# Editing an antibody Fv against a pectinesterase inhibitor domain protein

The target is a pectinesterase inhibitor domain-containing protein from Brassicaceae: MEFFVSVVILSGLVLAPTNNAASKTINVKGIVETILKSKKYASSTEPALRTCVKLYDNAYGSLKEALMNVKSSNYKSANMHLSAALDEPGICQNGFKEKHAKSPVTNENNVSFQKILIPLAFTNML

The starting binder, with VH and VL each numbered sequentially: VH: DVQLQESGPSLVKPSQTLSLTCSVTGDSIGNNRWSWIRKFPGNRLEYMGYVILGDITNYNPSLKSRISITRDTSKNQYYLDLNSVTTEDTATYYCANYNTFYWGQGTLVTVSA VL: DIVLTQSPATLSVTPGNSVSLSCRASQSVRSSLHWYQQKSHESPRLLIKYSDIRSSGIPSRFSGSGSGTDFTLSINSVETEDFGMYFCQQSAVAPLTFGGGTKLEIK

All structures here are modelled, so read every effect on binding as a prediction rather than a measurement.

1. VH Arg33, in CDR-H1, forms a salt bridge with target Asp87, hydrogen bonds to Ser83 and lies against Leu86 and Asp87. Does VH R33I strengthen the binder's predicted hold on the target? No, predicted binding gets weaker. Isoleucine only rests against Asp87, which picks up a hydrogen bond from VH Tyr98. The likely cost is that this target carboxylate loses its only salt bridge to the binder, and a neutral hydrogen bond does not make up for it.

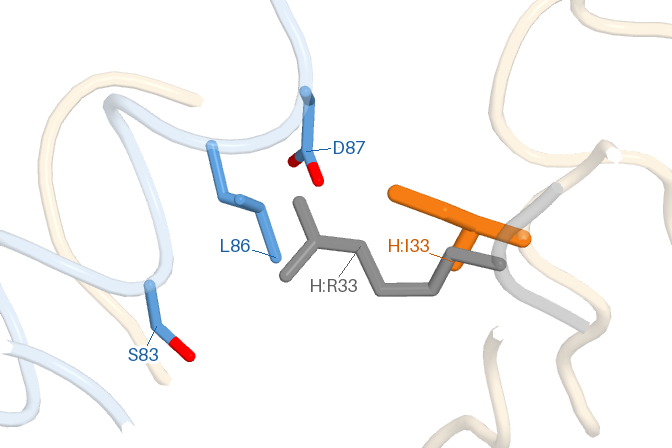
VH R33I, with the old side chain in gray, the new one in orange, and target Ser83, Leu86 and Asp87 in blue. Here and below, any dashes link polar atoms that lie close in one sampled model; the discussion ignores those that don't recur across predictions.

2. VH Tyr102, in CDR-H3, has no steady contact with the target, while VL Ala92, in CDR-L3, grazes target Ser62, His81 and Ala84. Is any binding benefit expected from VH Y102F with VL A92F? None; the pair is predicted to be a large liability. Phe102 also makes no steady contact, and Phe92 presses against Ser62. VL Arg30 loses its hydrogen bond to that serine, and VH Leu53 leaves target Phe113. A ring may crowd the space that alanine fitted, though the two edits are not tested separately.

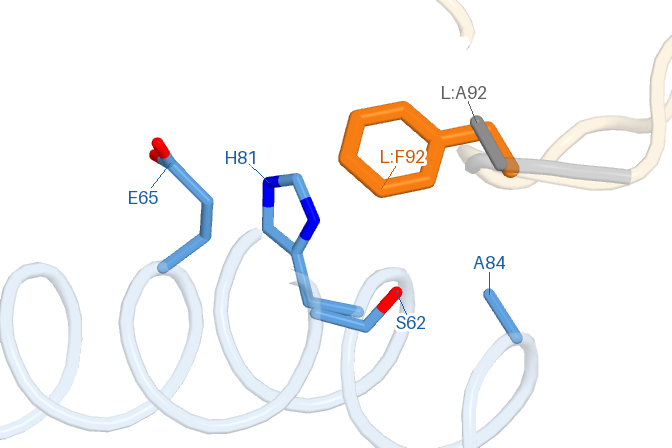
VL A92F with target Ser62, Glu65, His81 and Ala84.

3. VH Asn58, in CDR-H2, hydrogen bonds to target Asn79, and VL Ser32, in CDR-L1, to target Asn58. Does a variant with VH N58S and VL S32Q show enhanced predicted affinity over the best design so far? No, its computed affinity is diminished. The shorter VH Ser58 no longer reaches Asn79. VL Gln32 leans on target Asn58 and hydrogen bonds to Glu88 instead. VH Ile56 gains contact with target Ala121, but VH Arg33 and VL Arg30 each lose some packing. Giving up the original hydrogen bonds probably outweighs the gains, and either edit could be responsible.

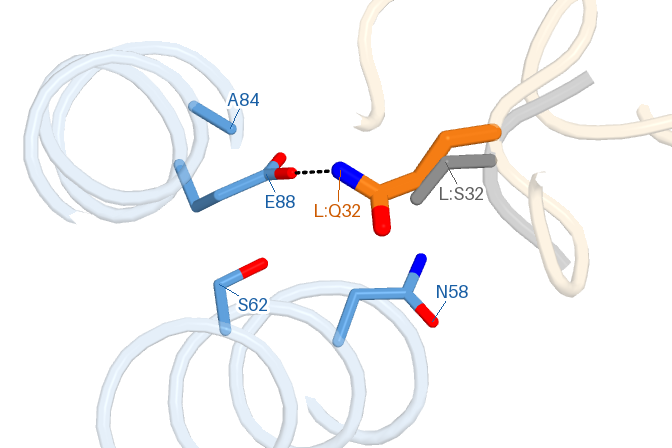
VL S32Q with target Asn58, Ser62, Ala84 and Glu88.

4. VH Thr100, in CDR-H3, rests against target Asn94. Does the VH T100H variant retain less predicted affinity than the best design so far? No, it is predicted to retain about the same. Histidine makes no lasting contact with the target, which suggests that touching Asn94 contributes little. The edit is not kept.

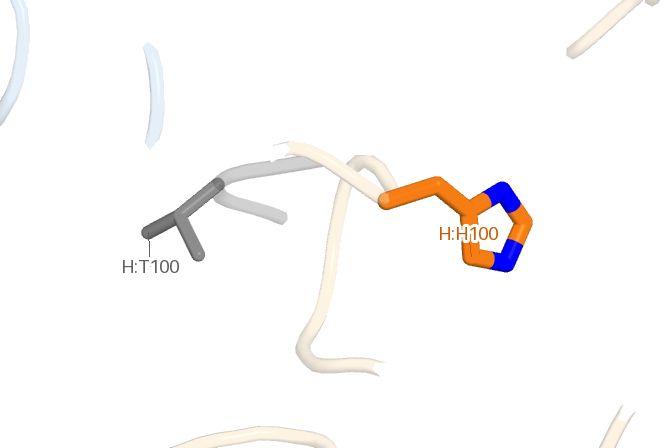
VH T100H, with the old binder laid onto the new pose and no target residue near enough to draw.

5. In CDR-L2, VL Tyr50 lies against target Lys54, Leu55, Glu88 and Ile91, hydrogen bonding to Glu88 and, through its backbone, to Lys54. Nearby, VL Ile53 touches target Thr51 and Lys54. Does VL Y50R/I53R strengthen the modelled hold on the target? No, predicted binding gets far weaker. The variant has no reliably modelled position on the target, so its contacts cannot be read. Losing the well-surrounded ring and putting positive charges beside Lys54 are both plausible causes.

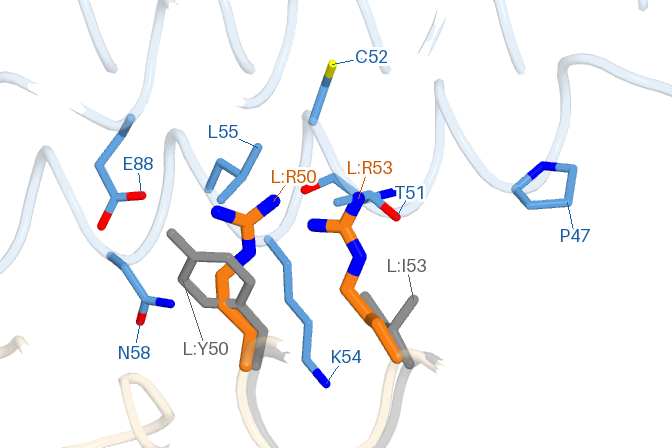
VL Y50R/I53R laid onto the earlier design's pose, with target residues including Thr51, Lys54, Leu55 and Glu88.

6. VH Tyr98, in CDR-H3, sits against target Asp87. Is any binding benefit expected from VH Y98R? Yes, there is a predicted benefit. Arginine keeps the packing and adds a salt bridge to Asp87, although VH Leu53 loses touch with target Phe113. A positive guanidinium group probably suits this carboxylate better than a neutral ring does. VH Y98R is carried forward in the best design so far.

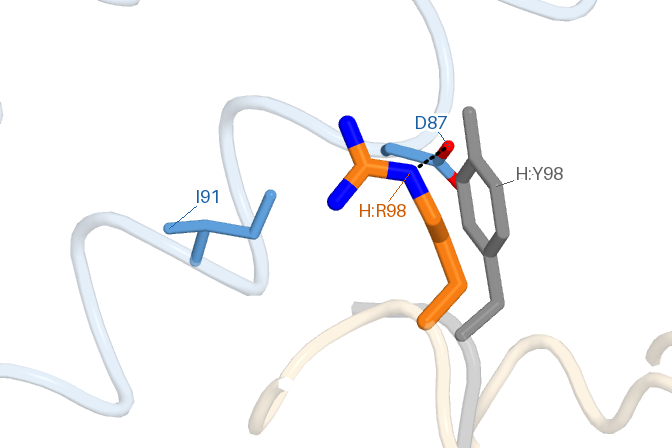
VH Y98R with target Asp87 and Ile91.

7. VH Thr100 still touches target Asn94. VL Tyr50 contacts target Thr51, Lys54, Leu55, Glu88 and Ile91, with its hydrogen bonds intact. Does a variant with VH T100D and VL Y50R show enhanced predicted affinity over the best design so far? No, its computed affinity is greatly diminished. No dependable arrangement of the complex emerges. The edit shared with trial 5 is VL Y50R, which casts suspicion on losing the tyrosine, although the new aspartate could also contribute.

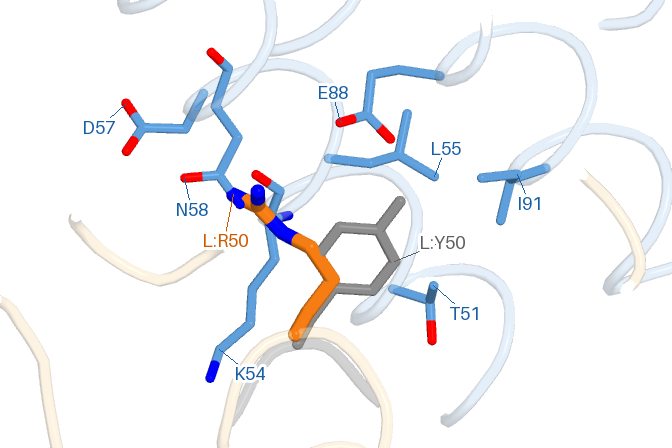
VL Y50R laid onto the earlier design's pose, with target residues including Lys54, Leu55, Glu88 and Ile91.

8. VH Arg33 forms its salt bridge with target Asp87, touches Leu86 and hydrogen bonds to the Ser83 backbone. VL Arg30, in CDR-L1, lies over target Gly61 and hydrogen bonds to Ser62. Does a variant with VH R33Y and VL R30N retain less predicted affinity than the best design so far? Yes, it is predicted to retain far less. Its placement is too uncertain for contacts to explain why. A rigid tyrosine may fit poorly at VH 33, or asparagine may be too short to replace VL Arg30.

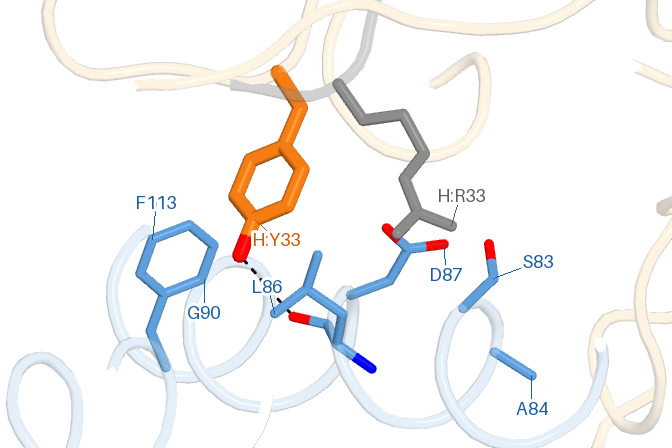
VH R33Y with target residues including Ser83, Leu86, Asp87 and Phe113.

9. VH Ile56, in CDR-H2, makes a hydrophobic contact with target Leu117, and VL Ile53 touches target Thr51 and Lys54. Do VH I56T and VL I53M strengthen the predicted grip on the target? No, modelled binding gets much weaker. Thr56 meets target Asn124 instead of Leu117, while Met53 keeps the old contacts and adds target Leu55. VH Arg33 and Arg98 both lose packing against Asp87, and VL Ser31 loses a backbone hydrogen bond to target Asn58. Removing a nonpolar partner from Leu117 may unsettle the interface, but methionine could share the blame.

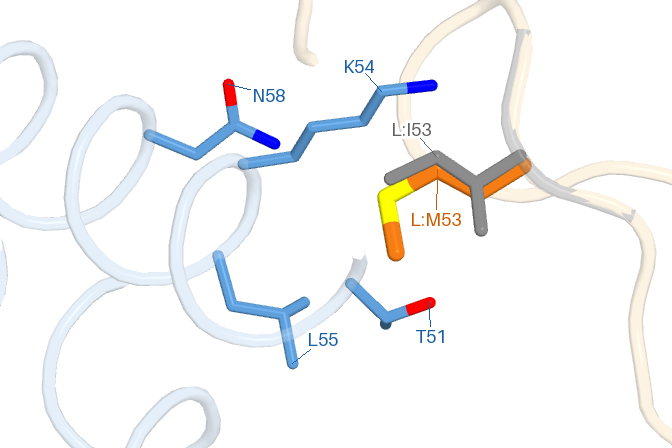
VL I53M, with the old binder laid onto the new pose, beside target Thr51, Lys54, Leu55 and Asn58.

10. Neither VH Leu53, in CDR-H2, nor VL Leu96, in CDR-L3, now has a steady contact with the target. Is any binding benefit expected from VH L53I with VL L96Y? Yes, the pair brings a predicted benefit. VH Ile53 meets target Phe113. VL Tyr96 rests on target Ala84 and hydrogen bonds to Ser83 and to the backbones of both residues. Elsewhere VH Ile56 reaches target Ala121, while VL Ser31 and Tyr50 each give up a contact. Tyrosine's length and hydroxyl plausibly engage polar groups that leucine cannot, though this trial alone cannot divide the credit. Both edits are carried forward.

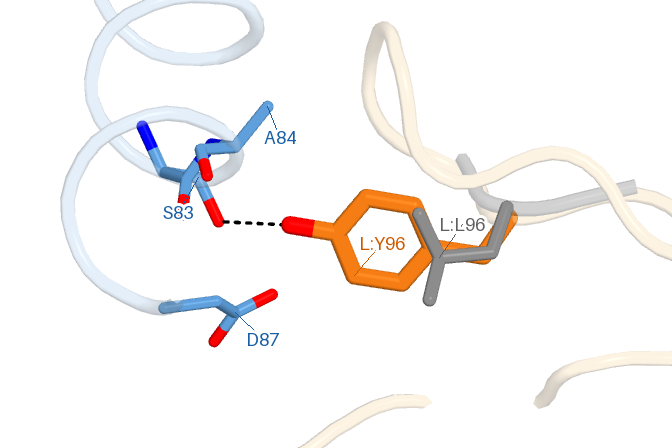
VL L96Y with target Ser83, Ala84 and Asp87.

11. VH Arg33 hydrogen bonds to target Ser83 and forms a salt bridge with Asp87, and VL Ser31, in CDR-L1, hydrogen bonds to target Asn58. Does a variant with VH R33I and VL S31T show enhanced predicted affinity over the best design so far? Yes, its computed affinity is enhanced. Ile33 settles against target Leu86 and Phe113, and Thr31 keeps the bond to Asn58. New hydrogen bonds join VH Arg98 to the Ser83 backbone, VH Asn99 to the Asp87 backbone, and the VH Thr57 backbone to target Asn124, while VL Tyr96 loses its bond to the Ser83 backbone. Unlike in trial 1, Arg98 is there to pair with Asp87, which probably frees VH 33 for hydrophobic packing. A contribution from Thr31 cannot be excluded, and both edits are carried forward.

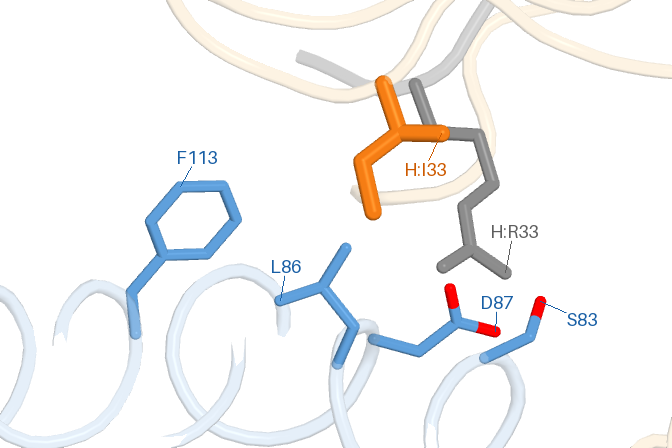
VH R33I with target Ser83, Leu86, Asp87 and Phe113.

12. VH Phe101, in CDR-H3, lies against target Ile91, and VL Ser32 hydrogen bonds to target Asn58. Does a variant with VH F101P and VL S32L retain less predicted affinity than the best design so far? Yes, it is predicted to retain much less. Proline leaves Ile91 and only brushes target Glu98, while leucine touches Asn58 without a hydrogen bond. VL Tyr96 gains hydrogen bonds to the target backbone, but VH Arg98 and VL Ala92 lose theirs to target Ser83 and Ser62, respectively. Each edit removes a chemically well-matched contact, so both may hurt, and proline may also distort its loop.

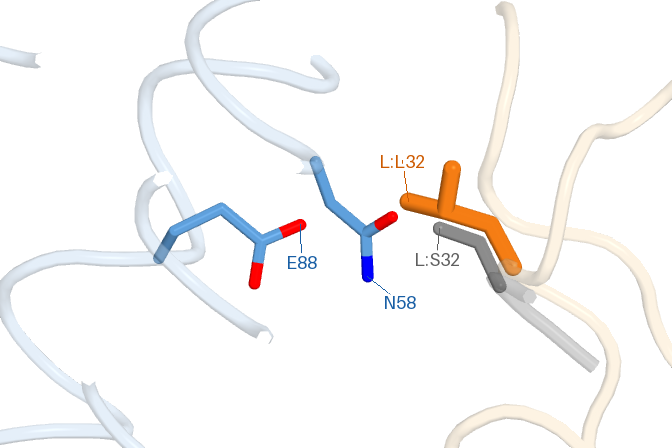
VL S32L with target Asn58 and Glu88.

13. VH Asn99, in CDR-H3, hydrogen bonds to the backbone of target Asp87 and touches Gly90. The backbone of VL Ala92 hydrogen bonds to target Ser62. Is any binding benefit expected from VH N99L with VL A92P? None; together they are a severe predicted liability. Leu99 touches Asp87 and Gly90 but loses the hydrogen bond, and Pro92 merely skims target Ser62, Met80, His81 and Ala84. Among other shifts, VH Ile53 leaves target Phe113. Leucine has no polar side chain and proline has no backbone NH, so lost hydrogen bonding is a reasonable explanation at either site.

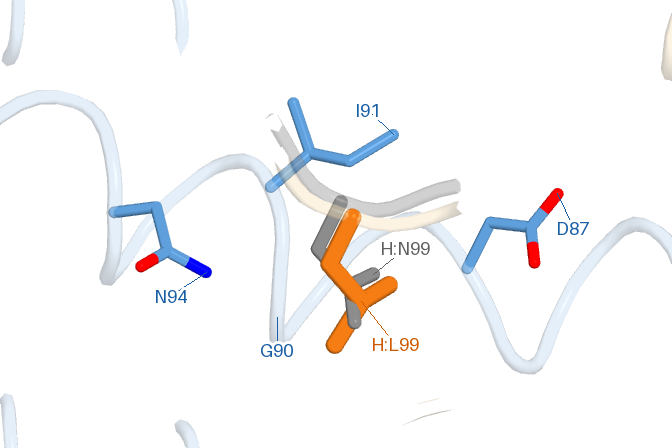
VH N99L with target Asp87, Gly90, Ile91 and Asn94.

14. VL Ser32 hydrogen bonds to target Asn58, while VL Ser56, in CDR-L2, only just reaches target Glu98. Does VL S32D/S56F strengthen the predicted hold on the target? No, modelled binding gets weaker. Asp32 keeps a hydrogen bond to Asn58 but brings its negative charge close to target Glu88. Phe56 makes only glancing contact with target Glu98 and Lys99, and VL Ala92 loses its bond to target Ser62. Charge repulsion is the likeliest cause, though its effect is not separated from that of the phenylalanine.

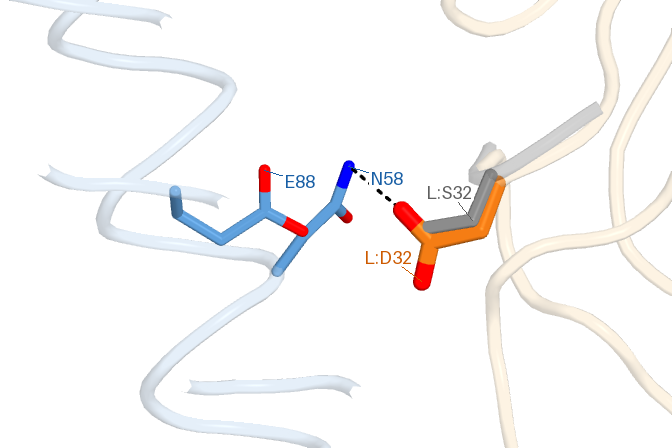
VL S32D with target Asn58 and Glu88.

15. VH Phe101 provides a nonpolar surface for target Ile91. Does the VH F101K variant show enhanced predicted affinity over the best design so far? No, its computed affinity is sharply diminished. Lysine forms a salt bridge with target Glu98 and abandons Ile91. VH Ile33 shifts from target Leu86 toward Asp87, and VH Thr57 loses its bond to target Asn124. The new charge pair apparently cannot repay the lost hydrophobic contact and the accompanying shifts, a reading that also fits the proline in trial 12.

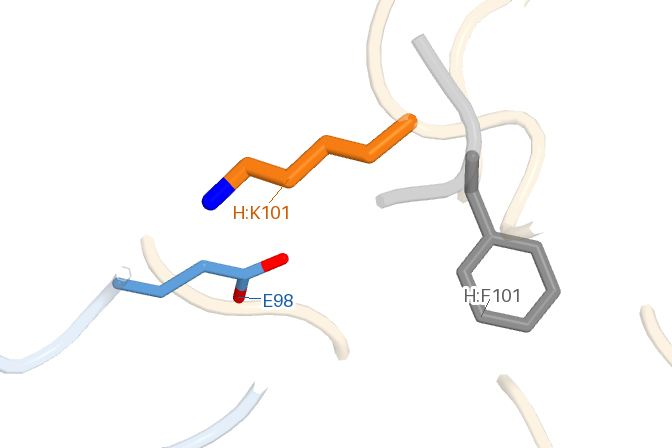
VH F101K, with the old binder laid onto the new pose, beside target Glu98.

16. VH Ile53 rests against target Phe113. Does the VH I53L variant retain less predicted affinity than the best design so far? No, it is predicted to retain about the same. Leucine only grazes target Phe113 and Leu117, so close packing here seems to matter little. Because this reverses one edit of trial 10, it suggests that VL L96Y supplied most of that gain. Isoleucine stays.

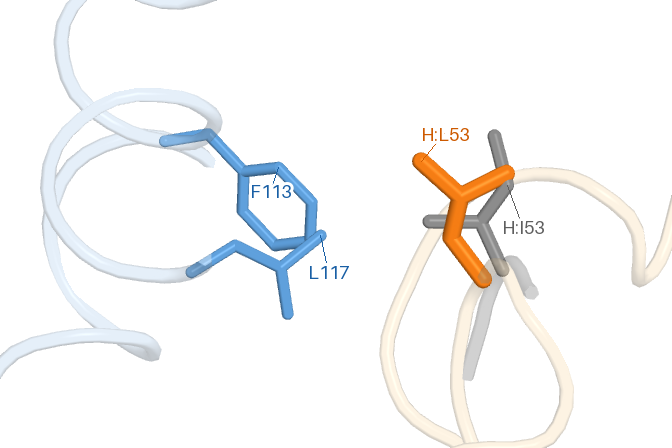
VH I53L with target Phe113 and Leu117.

The best design overall comes from trial 11 and carries VH R33I/L53I/Y98R and VL S31T/L96Y. It is predicted to bind far better than the starting design, and its interface is modelled with confidence.

Its sequence is: VH: DVQLQESGPSLVKPSQTLSLTCSVTGDSIGNNIWSWIRKFPGNRLEYMGYVIIGDITNYNPSLKSRISITRDTSKNQYYLDLNSVTTEDTATYYCANRNTFYWGQGTLVTVSA VL: DIVLTQSPATLSVTPGNSVSLSCRASQSVRTSLHWYQQKSHESPRLLIKYSDIRSSGIPSRFSGSGSGTDFTLSINSVETEDFGMYFCQQSAVAPYTFGGGTKLEIK

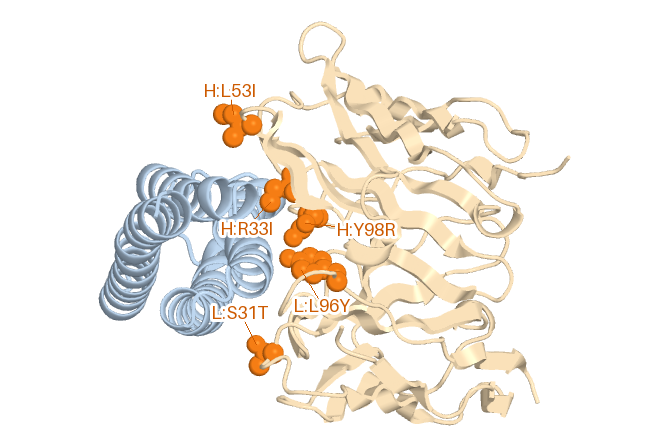
The whole final complex, with the target in pale blue, the binder in pale orange and the side chains that differ from the start as orange spheres.

The predictions favor a binder that gives target Asp87 a positive partner, here VH Arg98. They also favor tyrosine at VL 96, which in the final design touches target Ala84 and hydrogen bonds to Asp87. With those in place, isoleucine suits VH 33, joining VH Ile52 and Ile56 over the hydrophobic patch of target Leu86, Phe113 and Leu117. Aromatic rings appear worth keeping at VH 101, against target Ile91, and at VL 50, where tyrosine spans target Lys54, Leu55, Glu88 and Ile91. Paired edits give less certain support for small, neutral hydrogen bonders at VL 31 and 32, asparagine at VH 58 and 99, arginine at VL 30 and alanine at VL 92. VH 53 and VH 100 tolerate the isolated swaps tried.

The predictions argue against leaving Asp87 without a salt bridge or trading those aromatic rings for charged side chains. More tentatively, they disfavor an acid near target Glu88, a polar replacement for VH Ile56, a bulky ring or proline at VL 92, and leucine where a side chain supplies a hydrogen bond.